Client: Which surface of the Neisseria DUF4253 domain-containing protein does this 68-residue minibinder cover?

Target: MLSTQAKQLMQQYKTQFMQDCAERAPKLTAFIQEILQGRHWGFSDENESFDQAVALIMEYEYQDFSVYGWLRNPNGGYLGDGIIDFPEECLPEFDADVEDEIYGLGQDENEEDEVWDAVDDFYSGLHEYFSHWFANCFRTAAQNTASTLPAYFSVHDTNSYTNLATMQEELCDDIAEKFGWTSFWQD

Starting binder: MTRRQKRRKLRILLAEAEFKYHKIKAGDDEEFRKKFFAVREEFKKLIRESPEFKELDGFDEEFKDLLQ

Predicted starting complex, target first:
Amino acid sequence: MLSTQAKQLMQQYKTQFMQDCAERAPKLTAFIQEILQGRHWGFSDENESFDQAVALIMEYEYQDFSVYGWLRNPNGGYLGDGIIDFPEECLPEFDADVEDEIYGLGQDENEEDEVWDAVDDFYSGLHEYFSHWFANCFRTAAQNTASTLPAYFSVHDTNSYTNLATMQEELCDDIAEKFGWTSFWQD
Amino acid sequence: MTRRQKRRKLRILLAEAEFKYHKIKAGDDEEFRKKFFAVREEFKKLIRESPEFKELDGFDEEFKDLLQ
């Protein structure tokens, strides 16, 4: 049986994470509004500008929730000087070894399969919450700026993205086909 | 710098390198090729200064192209 202390620890972490997201949402929304208006992007090439963007692709890192994004041009090429790195103050922080802490509270080590399953469910729930939270901030920013720029969001190292206008998951191959690109990754 | 901050910096450098790499493949842009190599050298310098990151799970597979 998973201990009461282990259940309480994970619930406390989930509650803290949700509160951190809520506190940071105004800054995240404001930052997204700026990038949708063409701010923060570098364009050293005089032949490139934000007006050429046909898609905004964003990813986050599974382990630390850092977010970055980049722009695609009509040919599927990468537009501008580089990525946008989302500021840390816009994003939640989570830096705990939940499994080790569960055992440090006296959890029965004979229950390791139950602990592993519970910790896995905890992280899956955290990432599901984060993705919906980020998407909500994005959609609010898009509404506030009247932006129609197609935008996609996913965890790093995947073959699909959530379309932030529809909230539907789309395969990279299907996104490329939609835009007429030879391939999504240009491989 | 904390361990978390160092890991984040490595991930951002990787994302920058991937952006530049894909832009080279899409546009055959010599100027961006030079910038890609500059990002690779910055990545190598960071790893030399913080070799503990070579012990991260999946490090060799994820970052080996940048260490070339």

Consultant: It covers an acidic stretch of strands and loops around the target's Y68, W70, Y78 and I83. The binder's first helix lays I12, A15 and F19 across that hydrophobic patch, while its R8, R11 and K23 pair with flanking carboxylates. All structures and binding effects here are computed, not measured.

Client: What does K23→W + K25→F do to the binder?

Consultant: This candidate is predicted to bind more weakly than the start. Binder K23 forms a salt bridge with target E48, rests against Y78 and hydrogen-bonds to the backbone of Y78 and G80, whereas binder K25 only grazes target D187. The variant cannot be placed reliably. Losing K23 is the likelier cause, but the substitutions are not separated.

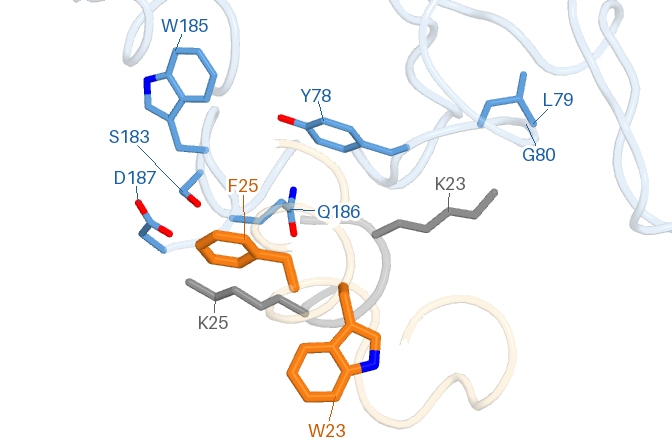
K23→W + K25→F is overlaid on the earlier pose near target Y78, G80 and D187, with old side chains gray, new ones orange and target residues blue. Dashes in these pictures mark polar contacts in a single prediction; the text follows the consensus of the predictions, so the two can differ.

Client: And E16→K?

Consultant: The modelled interface deteriorates, so the start remains the incumbent. Binder E16, in the first helix, leans on target I83; with lysine, no dependable arrangement emerges. Positive charge apparently does not suit every position facing this acidic target.

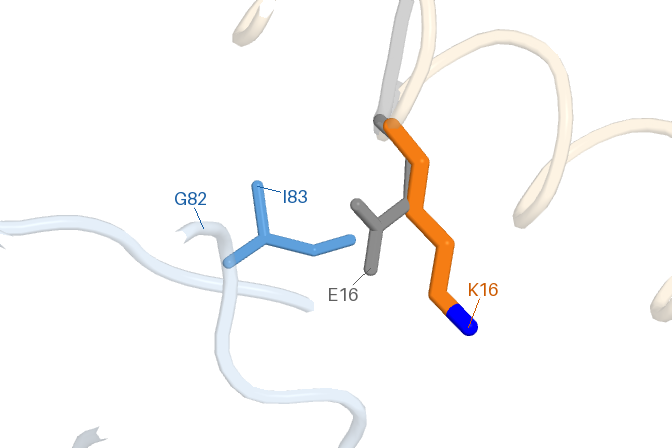
E16→K is shown beside target G82 and I83.

Client: How about E16→Q + E42→K?

Consultant: The pair is predicted to bind more tightly and becomes the incumbent. Binder Q16 keeps the contact with target I83, adds G82 and hydrogen-bonds to the I83 backbone. Position 42, in the binder's second helix, makes no lasting contact either way. Elsewhere, binder R11 gains a salt bridge to target D64, and binder F32 leaves target D81. An amide can donate a hydrogen bond where a carboxylate cannot, a plausible explanation, though neither substitution is tested alone.

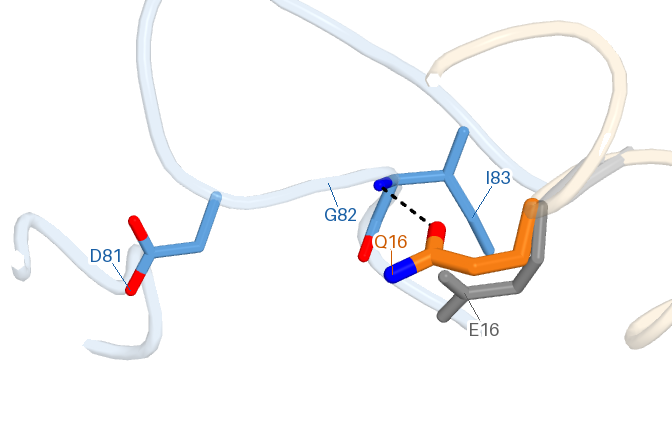
E16→Q appears with target D81, G82 and I83.

Client: What happens with A15→L + F19→A?

Consultant: Predicted binding is far weaker. In the incumbent, A15 sits against target Y68, and F19 nestles among target W70, Y78 and the loop from G80 to I83. The candidate has no trustworthy placement. Removing the ring may leave a cavity, and leucine may crowd Y68; either could contribute.

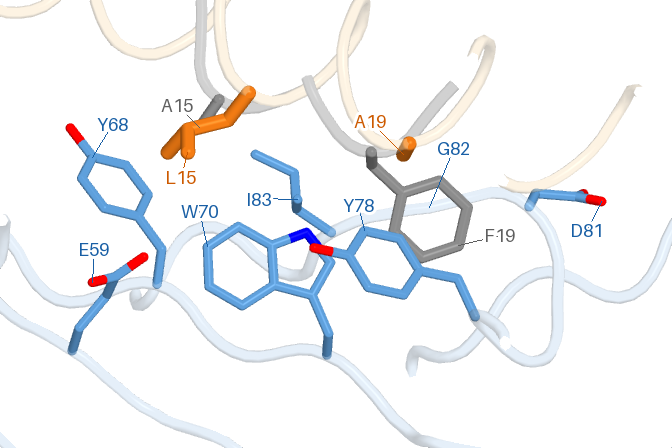
A15→L + F19→A is drawn among target Y68, W70, Y78 and I83.

Client: What about D29→S?

Consultant: The modelled interface deteriorates sharply. D29 lies in a binder loop with no persistent target contact, yet the serine variant cannot be positioned with confidence. The contacts do not explain this; perhaps aspartate supports the turn between the helices.

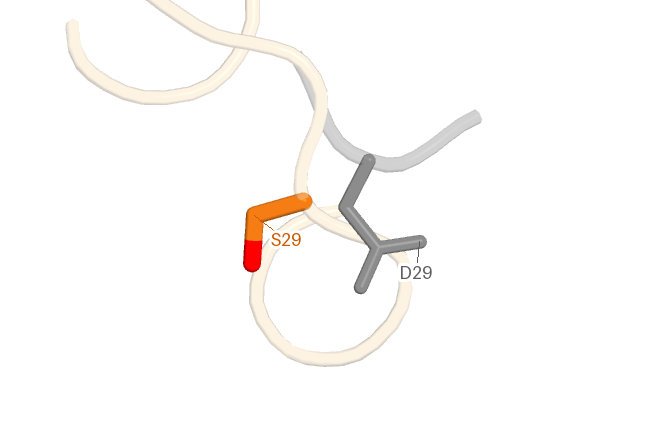
D29→S is overlaid on the earlier pose, with no target residue close enough to draw.

Client: And R4→E + K23→I?

Consultant: This candidate is expected to bind far more weakly. R4, early in the binder's first helix, pairs with target E88 in the incumbent, so glutamate would bring like charges together. Isoleucine lacks the amine that binder K23 offers target E48 and the nearby backbone. The binding geometry becomes uncertain, and the blame cannot be divided.

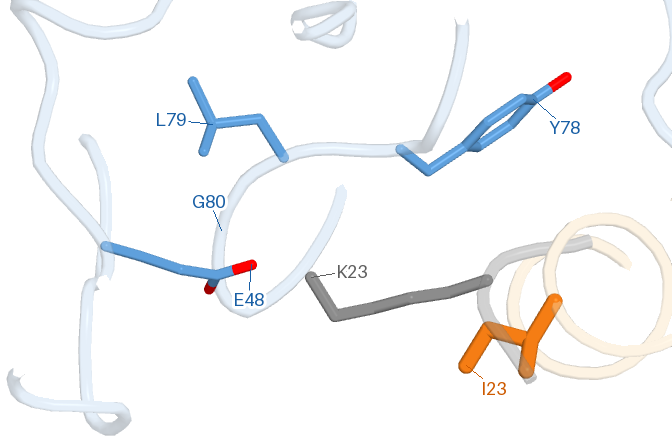
K23→I is laid onto the earlier pose beside target E48, Y78 and G80.

Client: How does R4→K fare?

Consultant: Predicted binding is about the same, and the incumbent stays. Lysine gives up the salt bridge to target E88 and lies against D95 instead. That particular bridge seems dispensable, at least when the side chain remains positive.

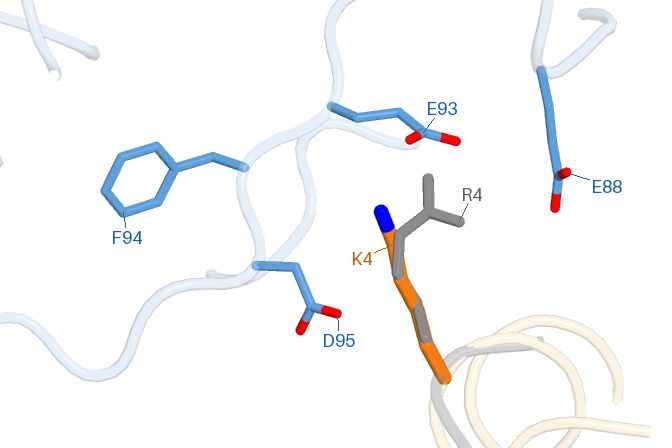
R4→K is shown with target E88, E93 and D95.

Client: What does F32→L do?

Consultant: The modelled interface improves, and L32 is carried forward. Neither phenylalanine nor leucine at this second-helix position holds a steady contact with the target, so the contacts offer no explanation. An effect on the binder's own packing is possible.

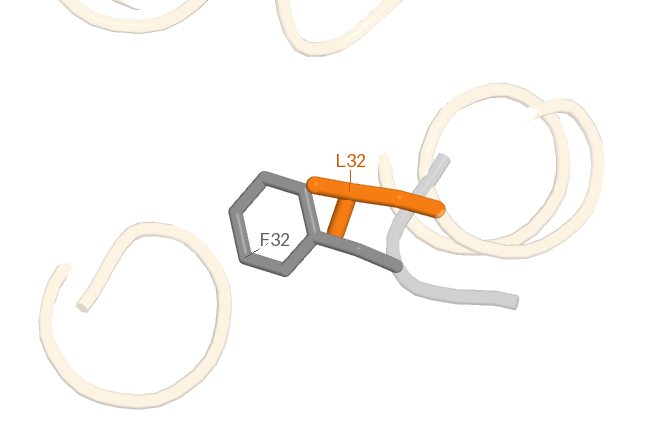
F32→L is shown with no target residue near enough to include.

Client: And K20→L?

Consultant: It is predicted to bind more tightly, giving a new incumbent. K20, on the binder's first helix, has no regular target partner, and leucine merely brushes target D81. However, binder K35 now hydrogen-bonds to target S44 and forms a salt bridge with D81, while binder Q16 loses its packing against target G82. The benefit may be indirect, with leucine helping the second helix settle against the target.

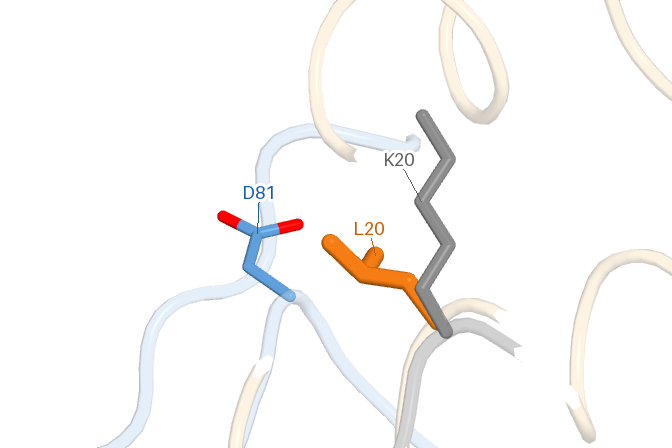
K20→L appears next to target D81.

Client: What about R4→Y?

Consultant: Much weaker binding is predicted. The incumbent's R4 pairs with target E88 and lies along E93 and D95. Tyrosine retains only the D95 contact, and binder R8 stops packing against target E88. Since lysine also loses the bridge but is tolerated, the missing charge or the bulky ring seems the better explanation.

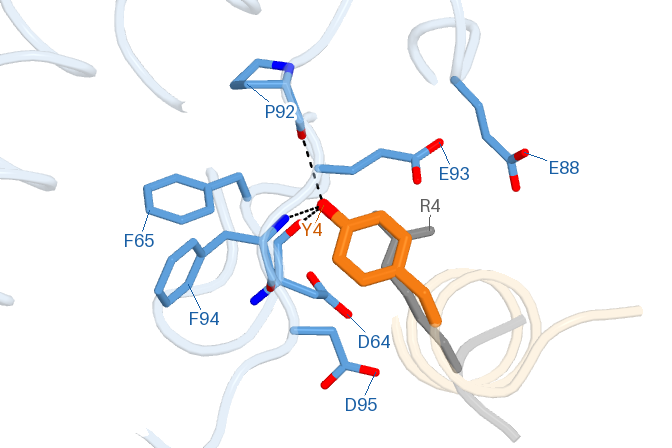
R4→Y is drawn among target D64, E88, E93 and D95.

Client: How does Q16→R compare?

Consultant: The modelled interface deteriorates greatly. Binder Q16 touches target I83 and hydrogen-bonds to the backbone of D81 and I83; arginine yields no credible complex. Together with the lysine result, this suggests that long, positive side chains fit this stretch of backbone less well than a neutral amide.

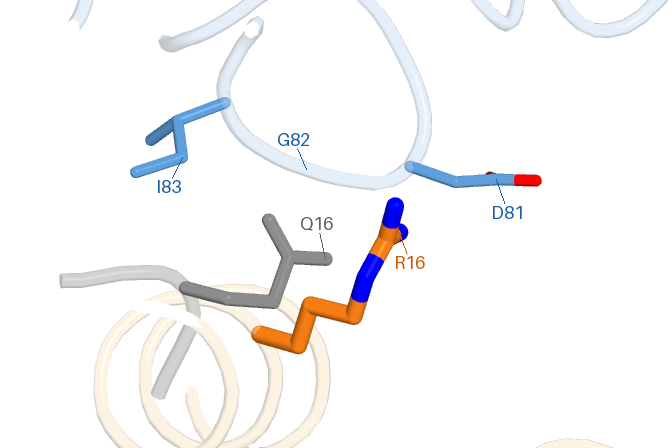
Q16→R is shown facing target D81, G82 and I83.

Client: And F19→T + H22→K?

Consultant: That candidate is predicted to bind far more weakly. Binder F19 and H22 both press against target Y78, with F19 also reaching W70 and I83. The variant's placement is unresolved. Small, polar threonine probably cannot replace the phenyl ring, although the lysine's share is unknown.

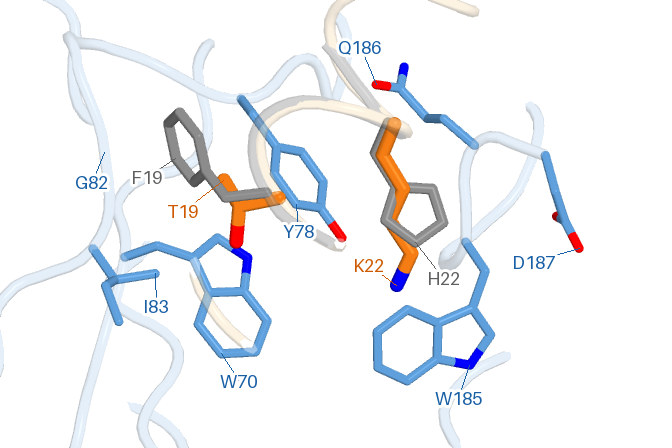
F19→T + H22→K is overlaid on the earlier pose near target W70, Y78, I83 and W185.

Client: What happens with F19→R?

Consultant: Computed binding weakens drastically, and no reliable contacts replace those of the ring with target W70, Y78 and I83. This substitution isolates position 19. Arginine is large, but its flexible, charged side chain presumably suits the hydrophobic patch poorly.

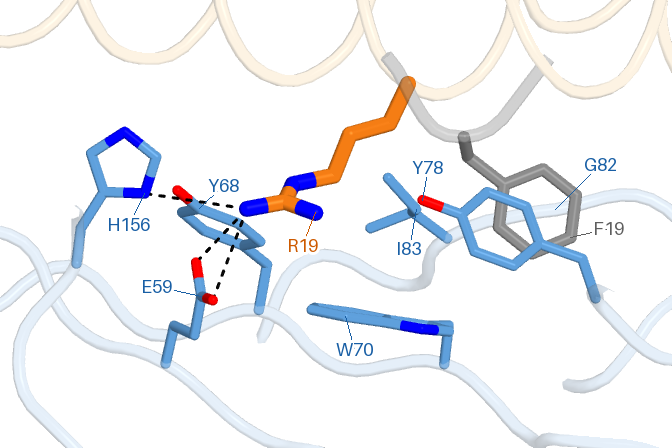
F19→R appears among target Y68, W70, Y78 and I83.

Client: What about K23→T?

Consultant: The modelled interface deteriorates severely, leaving no well-defined complex. Threonine is uncharged and probably too short to reproduce lysine's links to target E48 and the backbone of Y78 and G80.

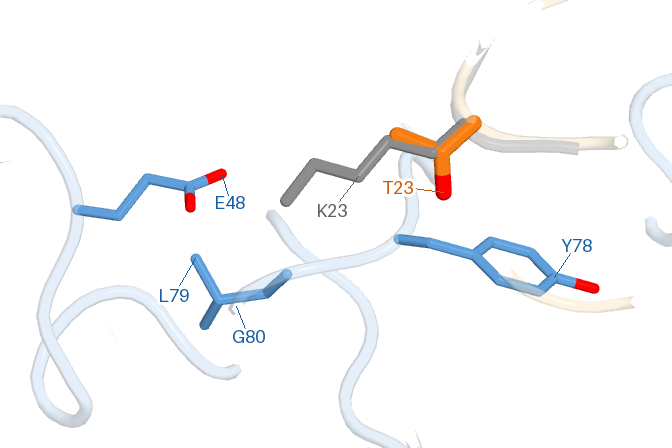
K23→T is laid onto the earlier pose by target E48, Y78 and G80.

Client: And K23→Q?

Consultant: It too is predicted to bind far more weakly, with an uncertain placement. Glutamine is longer than threonine and can donate hydrogen bonds, but cannot form the salt bridge to target E48. The site appears to need lysine's reach and charge together.

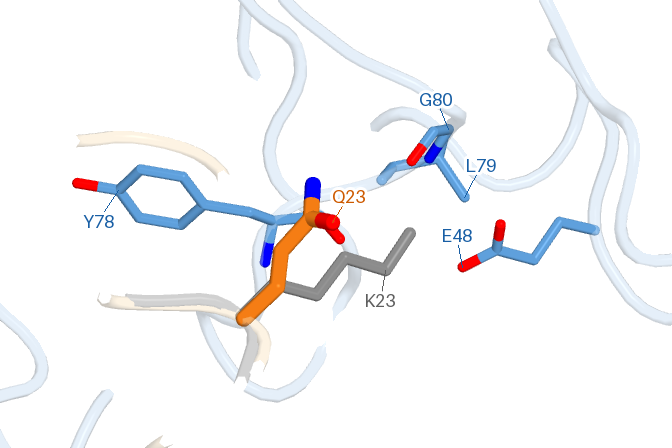
K23→Q is superimposed on the earlier pose with target E48, Y78 and G80.

Client: How does R11→T fare?

Consultant: Predicted binding is essentially unchanged, so the incumbent keeps R11. This first-helix arginine lies against target E61, hydrogen-bonds to Q63 and pairs with D64; threonine keeps only the E61 contact. Binder R8 also loses its packing on target S66, and binder K35 its hydrogen bond to target S44. These contacts may add little net benefit, perhaps because water competes for the polar groups.

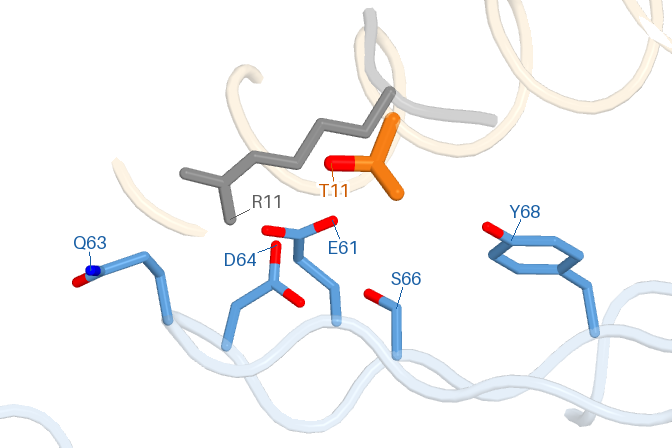
R11→T is shown near target E61, Q63, D64 and S66.

Client: What does H22→N + K35→R do?

Consultant: The modelled interface deteriorates markedly. In the incumbent, H22 rests on target Y78, and K35 engages target S44 and D81. The candidate has no convincing bound arrangement. Asparagine removes a ring, while arginine keeps the charge but changes its geometry; either or both could be responsible.

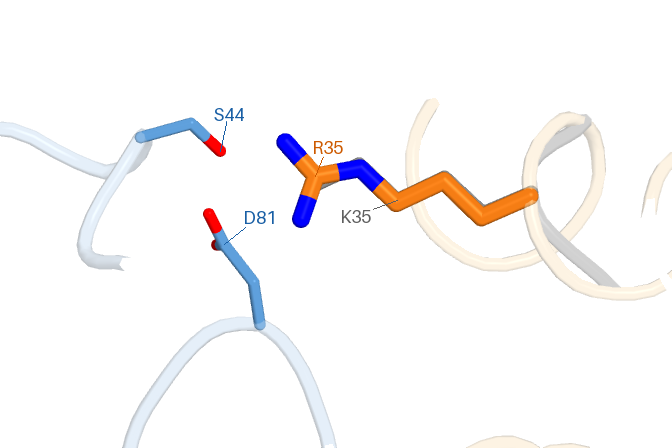
K35→R is overlaid on the earlier pose beside target S44 and D81.

Client: And F19→Y?

Consultant: Far weaker binding is predicted, and the binder cannot be placed dependably. Tyrosine adds only a hydroxyl to the ring that sits among target W70, Y78 and the G80 to I83 loop. There may be neither room nor a hydrogen-bond partner for it.

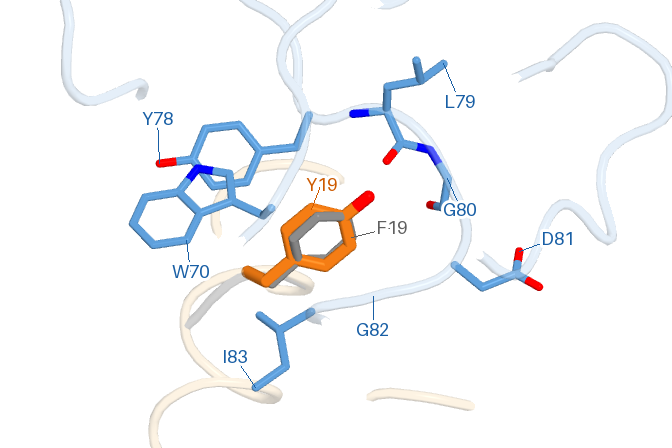
F19→Y is laid onto the earlier pose among target W70, Y78, G82 and I83.

Client: Which design comes out best overall?

Consultant: The one carrying E16→Q + K20→L + F32→L + E42→K. It is predicted to bind far more tightly than the start, and its interface is modelled with confidence.

Final binder: MTRRQKRRKLRILLAQAEFLYHKIKAGDDEELRKKFFAVREKFKKLIRESPEFKELDGFDEEFKDLLQ

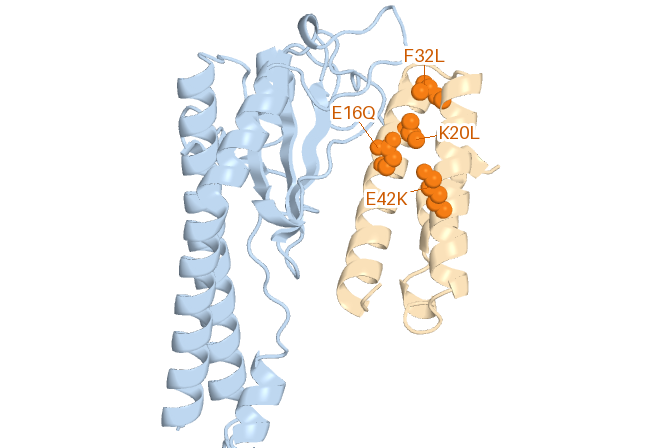
The whole final complex is shown with the target pale blue, the binder pale orange and side chains that differ from the start as orange spheres.

Client: So what does this target want from a binder?

Consultant: The predictions favor a helix anchored by phenylalanine at 19, against target W70, Y78 and I83, and lysine at 23, reaching target E48 and the loop backbone. They favor a neutral amide at binder position 16, although that gain comes paired with E42→K, and a positive side chain at 4.

The best model also keeps binder R8 paired with target D85 and E88, binder I12 and A15 on target Y68, binder H22 on target Y78, and binder K35 on target D81, though none is varied alone. Binder position 11 accepts threonine. With little or no direct contact, leucines at 20 and 32 and aspartate at 29 are also favored.

The predictions argue against shrinking F19 or making it polar, replacing K23, putting lysine or arginine at 16, or putting tyrosine at 4. Even on this acidic surface, they favor positive charge only at particular positions.